Researcher: The target is a bacterial Roadblock/LAMTOR2 domain-containing protein: MKKESHKMCDITNMKEDKVELDTILEGLKDELPEFVAAAIAGSDGLTISTLTKDSSVDMSMVGAEFASIVSMVSKAGREINAGKLHSSIFSTDNYHILTSQVGETPFFQIICLRSDGNIGKARYLMGKTEARIKEAIL

The starting design is a 66-residue minibinder: NIEELKEILMNIAYYRLIFIKKKMFRYNSDDPDELRELKRLRRFIEEVENTDDEDVLQRILAELQQ

Here is the predicted structure of the unmutated complex.
Amino acid sequence: MKKESHKMCDITNMKEDKVELDTILEGLKDELPEFVAAAIAGSDGLTISTLTKDSSVDMSMVGAEFASIVSMVSKAGREINAGKLHSSIFSTDNYHILTSQVGETPFFQIICLRSDGNIGKARYLMGKTEARIKEAIL
Amino acid sequence: NIEELKEILMNIAYYRLIFIKKKMFRYNSDDPDELRELKRLRRFIEEVENTDDEDVLQRILAELQQ
Repeated sequence: MKKESHKMCDITNMKEDKVELDTILEGLKDELPEFVAAAIAGSDGLTISTLTKDSSVDMSMVGAEFASIVSMVSKAGREINAGKLHSSIFSTDNYHILTSQVGETPFFQIICLRSDGNIGKARYLMGKTEARIKEAIL
Repeated sequence: NIEELKEILMNIAYYRLIFIKKKMFRYNSDDPDELRELKRLRRFIEEVENTDDEDVLQRILAELQQ
């Protein structure tokens, strides 16, 4: 009989991909009481998913800025044979800003926590969600 | 350098894949040519992940630049 399952799967995967990325970020928010914002951004600076609690925070702009920072750190690391950049933590008076590479994709996660936030838990969750993000992008 | 070539290939393949998926979602489209291209891109991503053969990687680059 006729099964348009392949065609249906592709369309469902697209809609599910958008919802799945947003769902992943919502899960990070629910697990981290000090959560401020998160994004999944590309190395070109474009975000493919964002979530923020404070609408004054522009994660599209943060994604672009941190794509540049990650690129610069990666370049510097090549000069000393450090290998690929996997993750970073930037701590300021008000925030912890964490990045984590998504496998071999050109994308990375960003989480912004208030400065009293649990960095260790955030790092654990980002590691745990890496495979889900890659699968949602494919 | 093999790692640099892989990075270039992954960038091209993943961004093209995302572009097609967003277009299909935005227009609620299931264009057979674009579906075929998605399948091709996923295969390339898998190949790049699983080989260090420069000749294979250069062939994939040539196909992606067409």

Where does it sit?

Modeller: Its first helix lies across target residues P106, F107, I137 and L138, a largely nonpolar patch met by binder Y14, Y15, L17 and I18. Further along, binder K21 forms a salt bridge with target D17, and binder M24 and F25 rest on target M14 and K15. The second helix reaches target K134 and L138. All structures and binding effects here are predictions, and experiments might show otherwise.

Researcher: That design is our baseline. Binder R42, in the second helix, hydrogen-bonds to the backbone of target L138. Is R42V likely to make the binder stickier?

Modeller: No, likely less sticky. The variant has no reliable pose to inspect, but a valine side chain cannot donate that hydrogen bond, which may explain the loss.

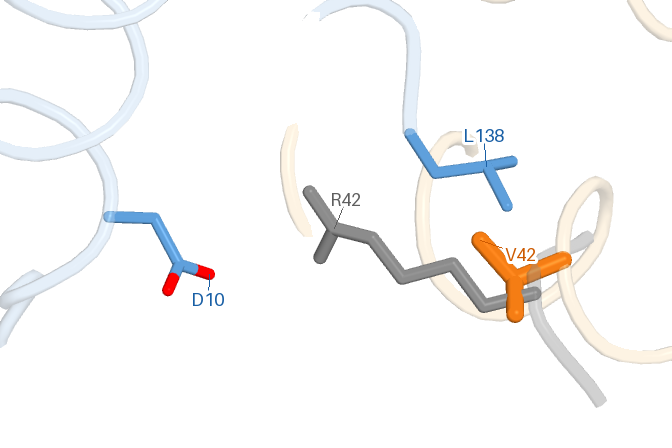
R42V near target D10 and L138, with the old side chain gray, the new one orange and target residues blue. Dashes in these pictures mark polar contacts in a single prediction; the text counts only contacts that most of the models share.

Researcher: Binder S29, in the loop, makes no lasting contact with the target. True or false: with S29T, the binder no longer binds as well as the baseline.

Modeller: False; it is predicted to bind about as well. Threonine finds no steady partner either. Binder K21 loses its salt bridge to target D17, apparently at little cost. S29 stays.

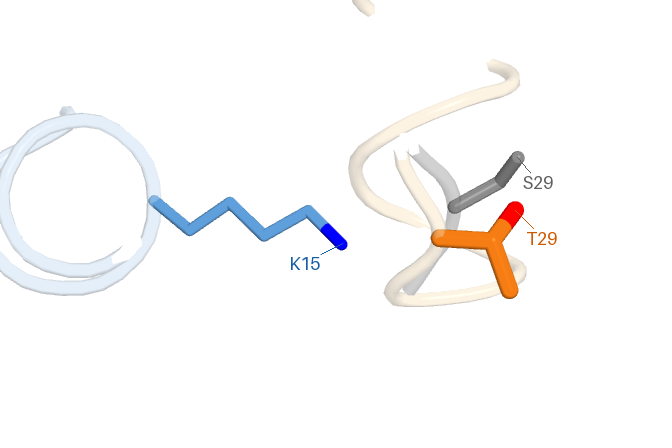
S29T near target K15, with the old binder laid onto the new pose.

Researcher: Binder N11, in the first helix, grazes target S43 and P106. How would you characterise the impact of N11T on the bound state?

Modeller: The modelled bound state is about as stable. Threonine brushes only target P106, and the bridge from binder K21 to target D17 again disappears. Another small polar residue seems tolerable in this setting.

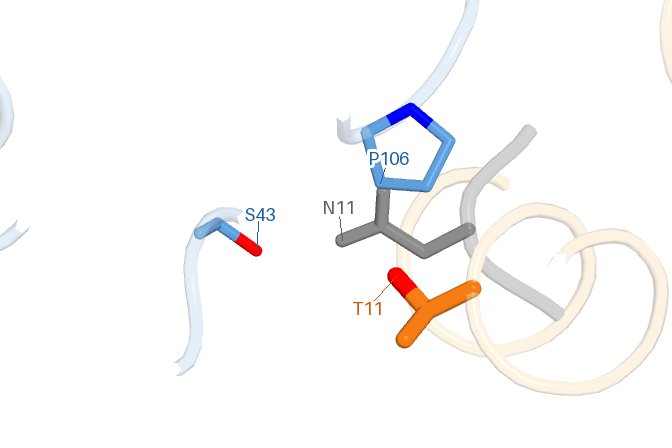
N11T beside target S43 and P106.

Researcher: Is binding impaired by N11Q, which lengthens that same lightly touching side chain?

Modeller: No, it's predicted to be preserved. Glutamine keeps the amide and the faint contact with target S43 and P106, probably why little changes. The baseline retains N11.

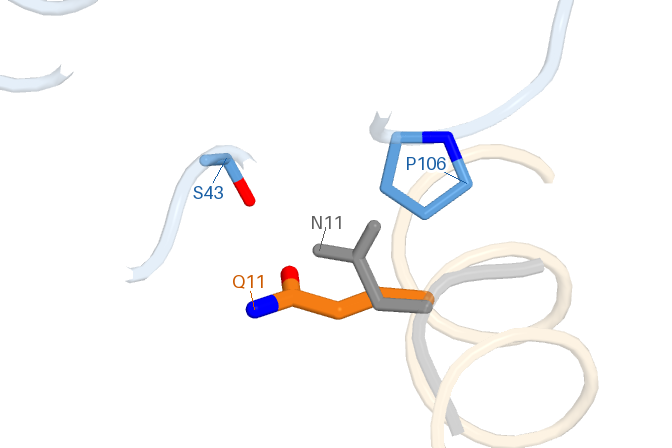
N11Q beside target S43 and P106.

Researcher: Binder E49, in the second helix, forms a salt bridge with target K134. Does the E49Y variant enhance binding?

Modeller: No, predicted binding is essentially unaltered. Tyrosine leans on target E104 and the pose shifts. Binder Y15 gains contact with target L46 but loses its hydrogen bond to the target's D44 backbone, while binder I18 and F25 leave target F107 and K15, respectively. Gains and losses may cancel, and E49 stays.

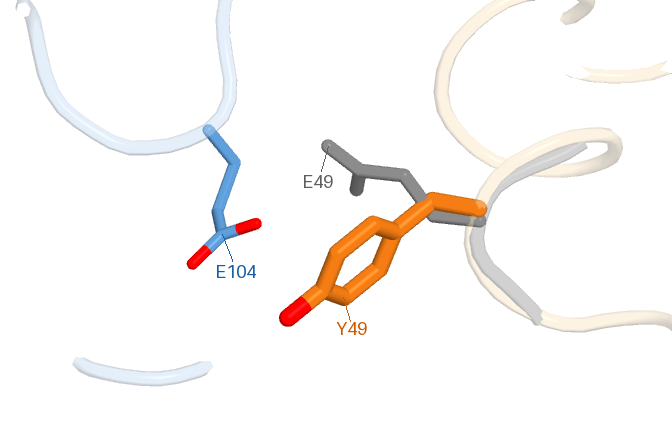
E49Y near target E104, with the old binder laid onto the new pose.

Researcher: I'm thinking about I18Y, where the first helix presses against target F107 and I137. Worth it?

Modeller: Probably not; binding is predicted to fall. No dependable pose emerges. A spot that accommodates a compact, branched isoleucine may be the wrong shape for a long aromatic side chain with a polar tip.

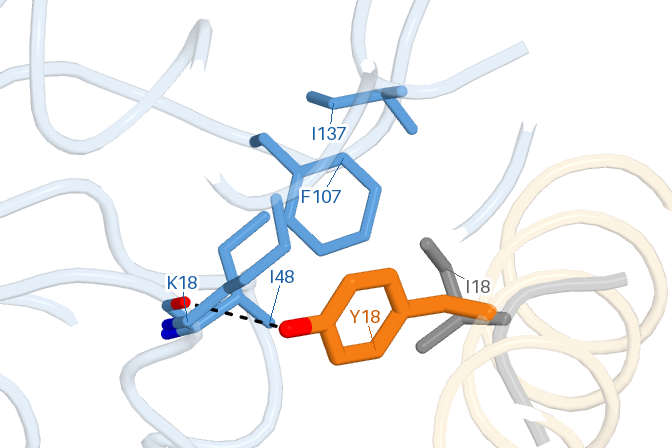
I18Y among target K18, I48, F107 and I137.

Researcher: Next door, binder L17 rests against target L138. Is L17M likely to make the binder stickier?

Modeller: No, likely less sticky, and its placement becomes uncertain. Methionine is also nonpolar, but it is unbranched and more flexible, so it may cost more to hold in place.

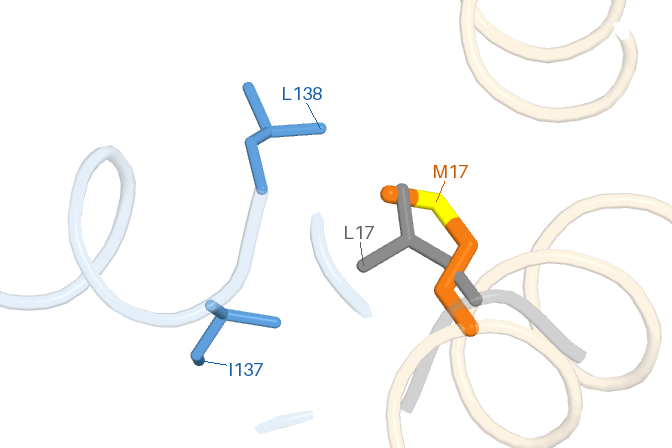
L17M beside target I137 and L138.

Researcher: Back to binder I18, against target F107 and I137. True or false: with I18L, the binder no longer binds as well as the baseline.

Modeller: True, it is predicted to bind far less well, with no trustworthy pose. Leucine has isoleucine's size but branches further from the backbone. Together with I18Y, this suggests that the site needs a particular shape as well as hydrophobicity.

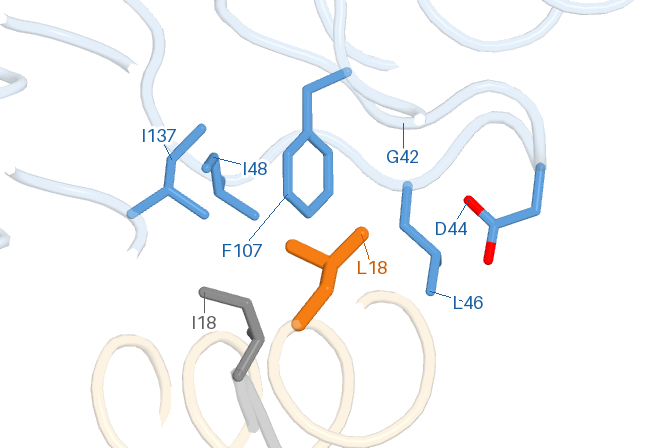
I18L among target D44, L46, I48, F107 and I137.

Researcher: Binder D30, in the loop, lies against target I11. What does D30Q do to the bound state?

Modeller: Its computed stability is about the same. Glutamine makes no persistent contact, which suggests that touching target I11 contributes little. The baseline is still the starting design.

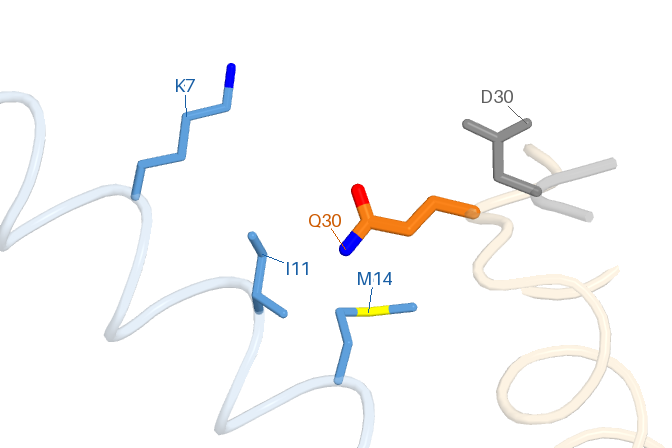
D30Q near target K7, I11 and M14.

Researcher: Binder Y15, in the first helix, hydrogen-bonds to target D44 and to the backbone of target S43 and D44. It also packs against target D44, P106 and F107. Is binding impaired by Y15L?

Modeller: Not at all; it's predicted to be enhanced, and Y15L becomes the baseline. Leucine keeps the packing without those hydrogen bonds, and binder R42 now settles against target L138. Polar groups must shed water to bond at an interface, so tyrosine's bonds may have offered little net benefit.

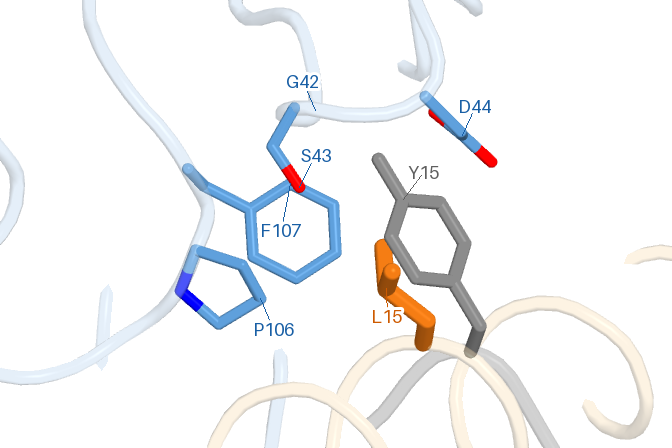
Y15L among target S43, D44, P106 and F107.

Researcher: In this baseline, binder N11 just brushes target P106. Does the N11L variant enhance binding?

Modeller: No, it sharply reduces predicted binding and leaves the pose unresolved. Position 11 is one helical turn from binder L15, and asparagine's polarity or shape may matter there more than its faint contact suggests.

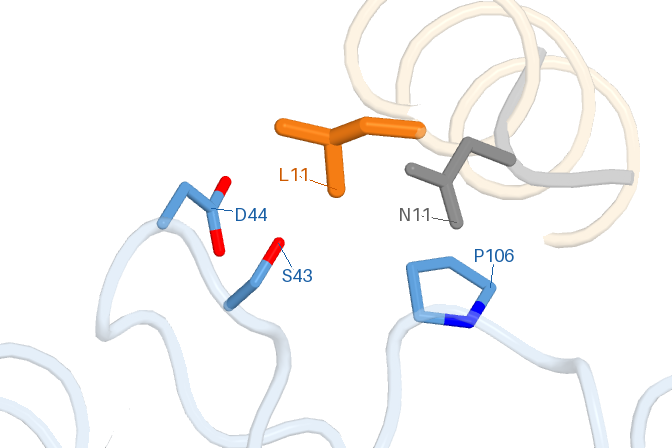
N11L near target S43, D44 and P106.

Researcher: What about revisiting N11T at that light contact with target P106, now with Y15L in place? Worth it?

Modeller: Probably not; binding is predicted to fall steeply, with no convincing pose. The same edit is neutral alongside binder Y15, so its effect depends on that neighbour. Perhaps tyrosine's hydrogen bonds steady this stretch enough to tolerate the change.

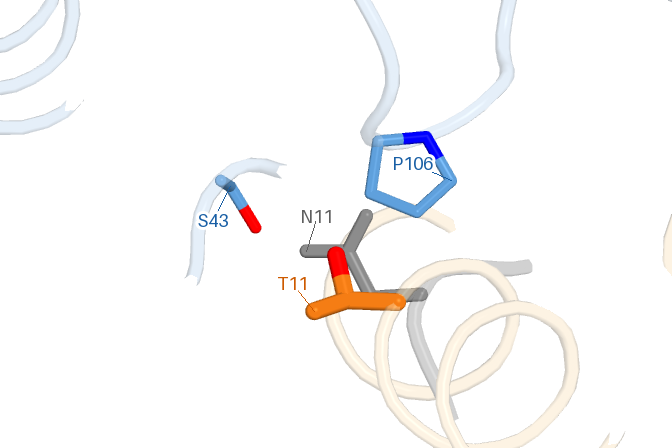
N11T near target S43 and P106.

Researcher: Binder Y14, in the first helix, nestles among target T105, P106, F107, I137 and L138. Is Y14W likely to make the binder stickier?

Modeller: Yes, likely stickier, and the baseline becomes Y14W+Y15L. Tryptophan keeps those partners and adds target K134, so its broader ring probably covers the patch better. Binder L17 gains target I137, and binder K22 gains target I48. That appears to outweigh binder I45 leaving target L138 and binder N28 losing a hydrogen bond to target K15.

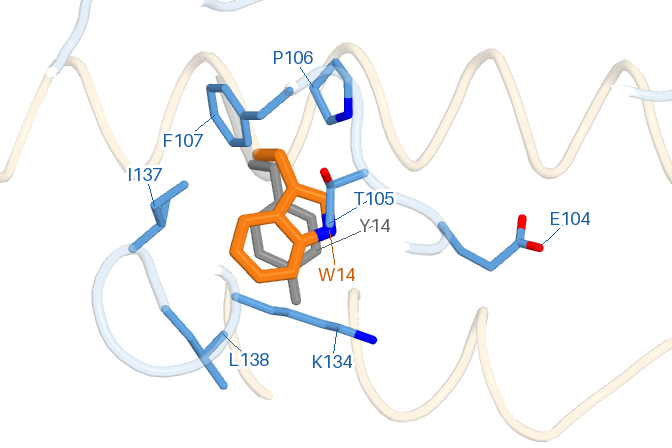
Y14W among target T105, P106, F107, K134, I137 and L138.

Researcher: Binder N28, in the loop, now only skims target I11 and K15. True or false: with N28D, the binder falls short of the baseline.

Modeller: False; it is expected to bind about as well. Aspartate skims the same residues without forming a salt bridge, so the added charge seems to go unused. N28 stays.

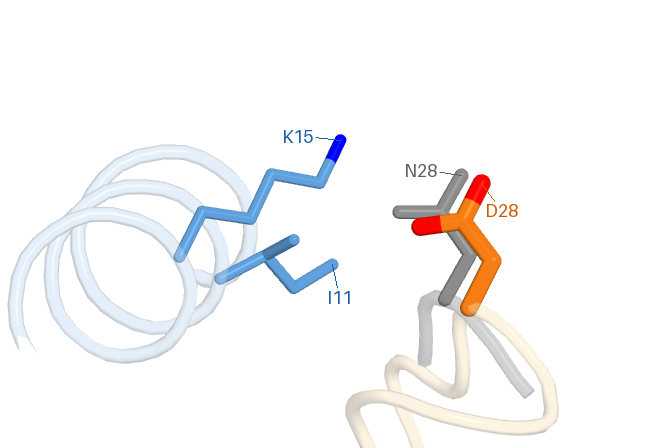
N28D near target I11 and K15.

Researcher: Binder N11 lightly touches target S43 and P106 here. How would you characterise the impact of N11Q on this baseline's bound state?

Modeller: The modelled bound state is strongly destabilised. Glutamine makes the same light contacts, so they don't explain it. Since N11Q is neutral in the starting design, this position again seems less forgiving once its neighbours change.

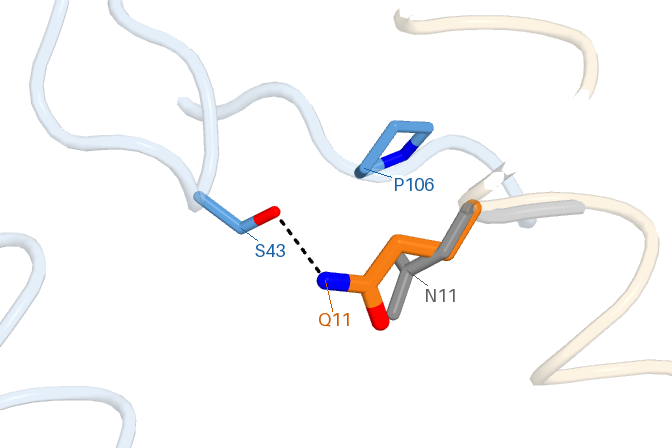
N11Q near target S43 and P106.

Researcher: Binder L35, in the second helix, scarcely reaches target D10. Is binding impaired by L35Y?

Modeller: Yes, the prediction is that it's severely impaired. Tyrosine presses against target D10, while binder K22 loses target I48. A bulky ring against a charged residue may be a poor trade that disturbs the fit elsewhere.

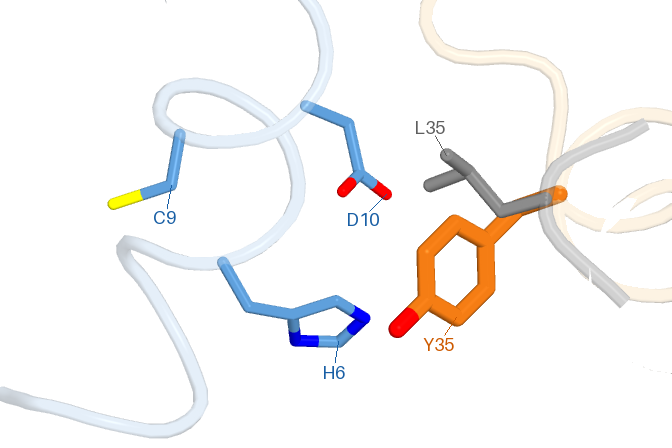
L35Y beside target H6, C9 and D10.

Researcher: A turn along, binder L38 makes glancing contact with target M14. Does the L38Y variant enhance binding?

Modeller: No, it greatly reduces computed binding. Without a reliable pose the cause is uncertain, though tyrosine may be too large for the space. The baseline remains Y14W+Y15L.

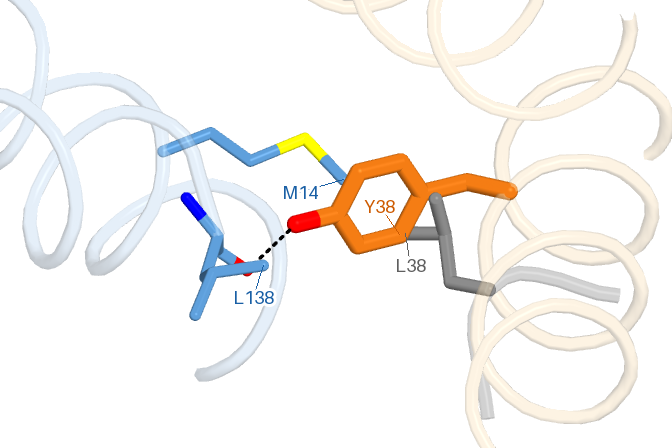
L38Y near target M14 and L138.

Researcher: Binder F25, late in the first helix, rests on target K15. Is F25I worth it?

Modeller: Probably, yes. A gain in binding is predicted, and F25I joins the baseline. Isoleucine contacts both M14 and K15 of the target. Binder N28 regains its hydrogen bond to target K15, and binder L38 packs against target C9 and M14. The smaller side chain may let this end of the binder sit closer.

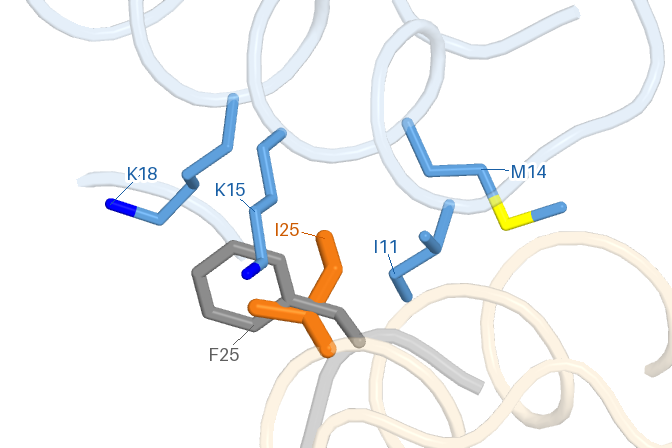
F25I among target I11, M14, K15 and K18.

Researcher: With binder N28 now hydrogen-bonded to target K15, is N28D likely to make the binder stickier?

Modeller: No, likely unchanged, so N28 stays. The hydrogen bond becomes a salt bridge, but water may compete too well at this loop for the charge pair to add much.

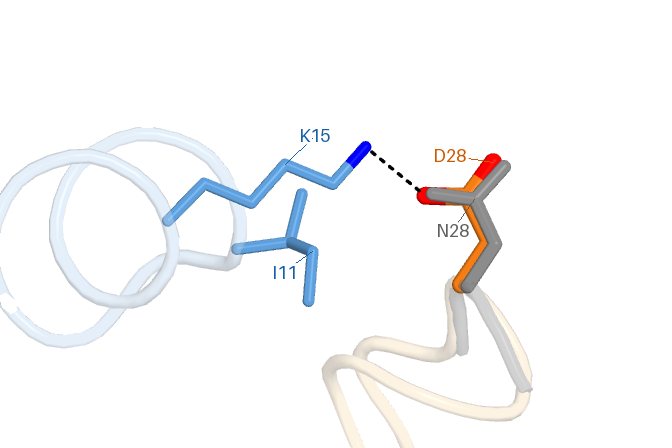
N28D beside target I11 and K15.

Researcher: Which design comes out best overall?

Modeller: Y14W+Y15L+F25I, which is predicted to bind far better than the start and has a confidently modelled interface: NIEELKEILMNIAWLRLIFIKKKMIRYNSDDPDELRELKRLRRFIEEVENTDDEDVLQRILAELQQ

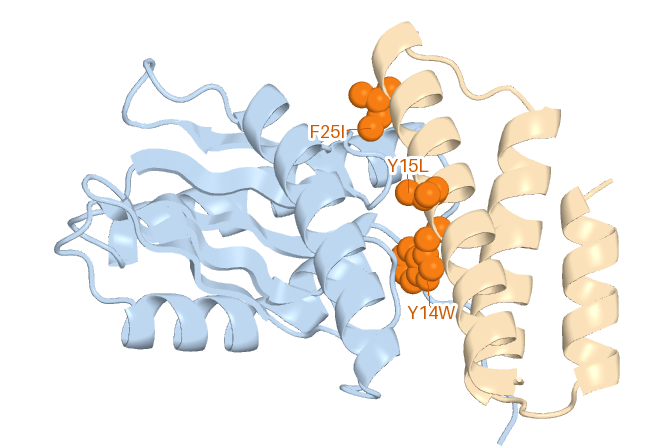
The whole final complex, with the target pale blue, the binder pale orange and the side chains that differ from the start as orange spheres.

Researcher: So what does this target want from a binder?

Modeller: The predictions favor closely fitted nonpolar side chains over target P106, F107, I137 and L138. On the binder, that means a broad tryptophan at 14, leucines at 15 and 17, and isoleucine at 18. A compact isoleucine at 25 suits target M14 and K15, while binder L35 and L38 lie against target C9.

Around that core, they favor keeping binder R42, which hydrogen-bonds to the backbone of target L138. Binder K21 also bonds to the backbone at that end of the target. Binder E3, K21 and E49 pair with target K84, D17 and K134, respectively, though the variants seen to lose or add a salt bridge show little net change.

The predictions argue against tyrosine at binder positions 18, 35 and 38, and against even the conservative edits L17M and I18L. They also favor keeping binder N11 once L15 is present, so an edit that looks harmless on one baseline needs checking again on the next.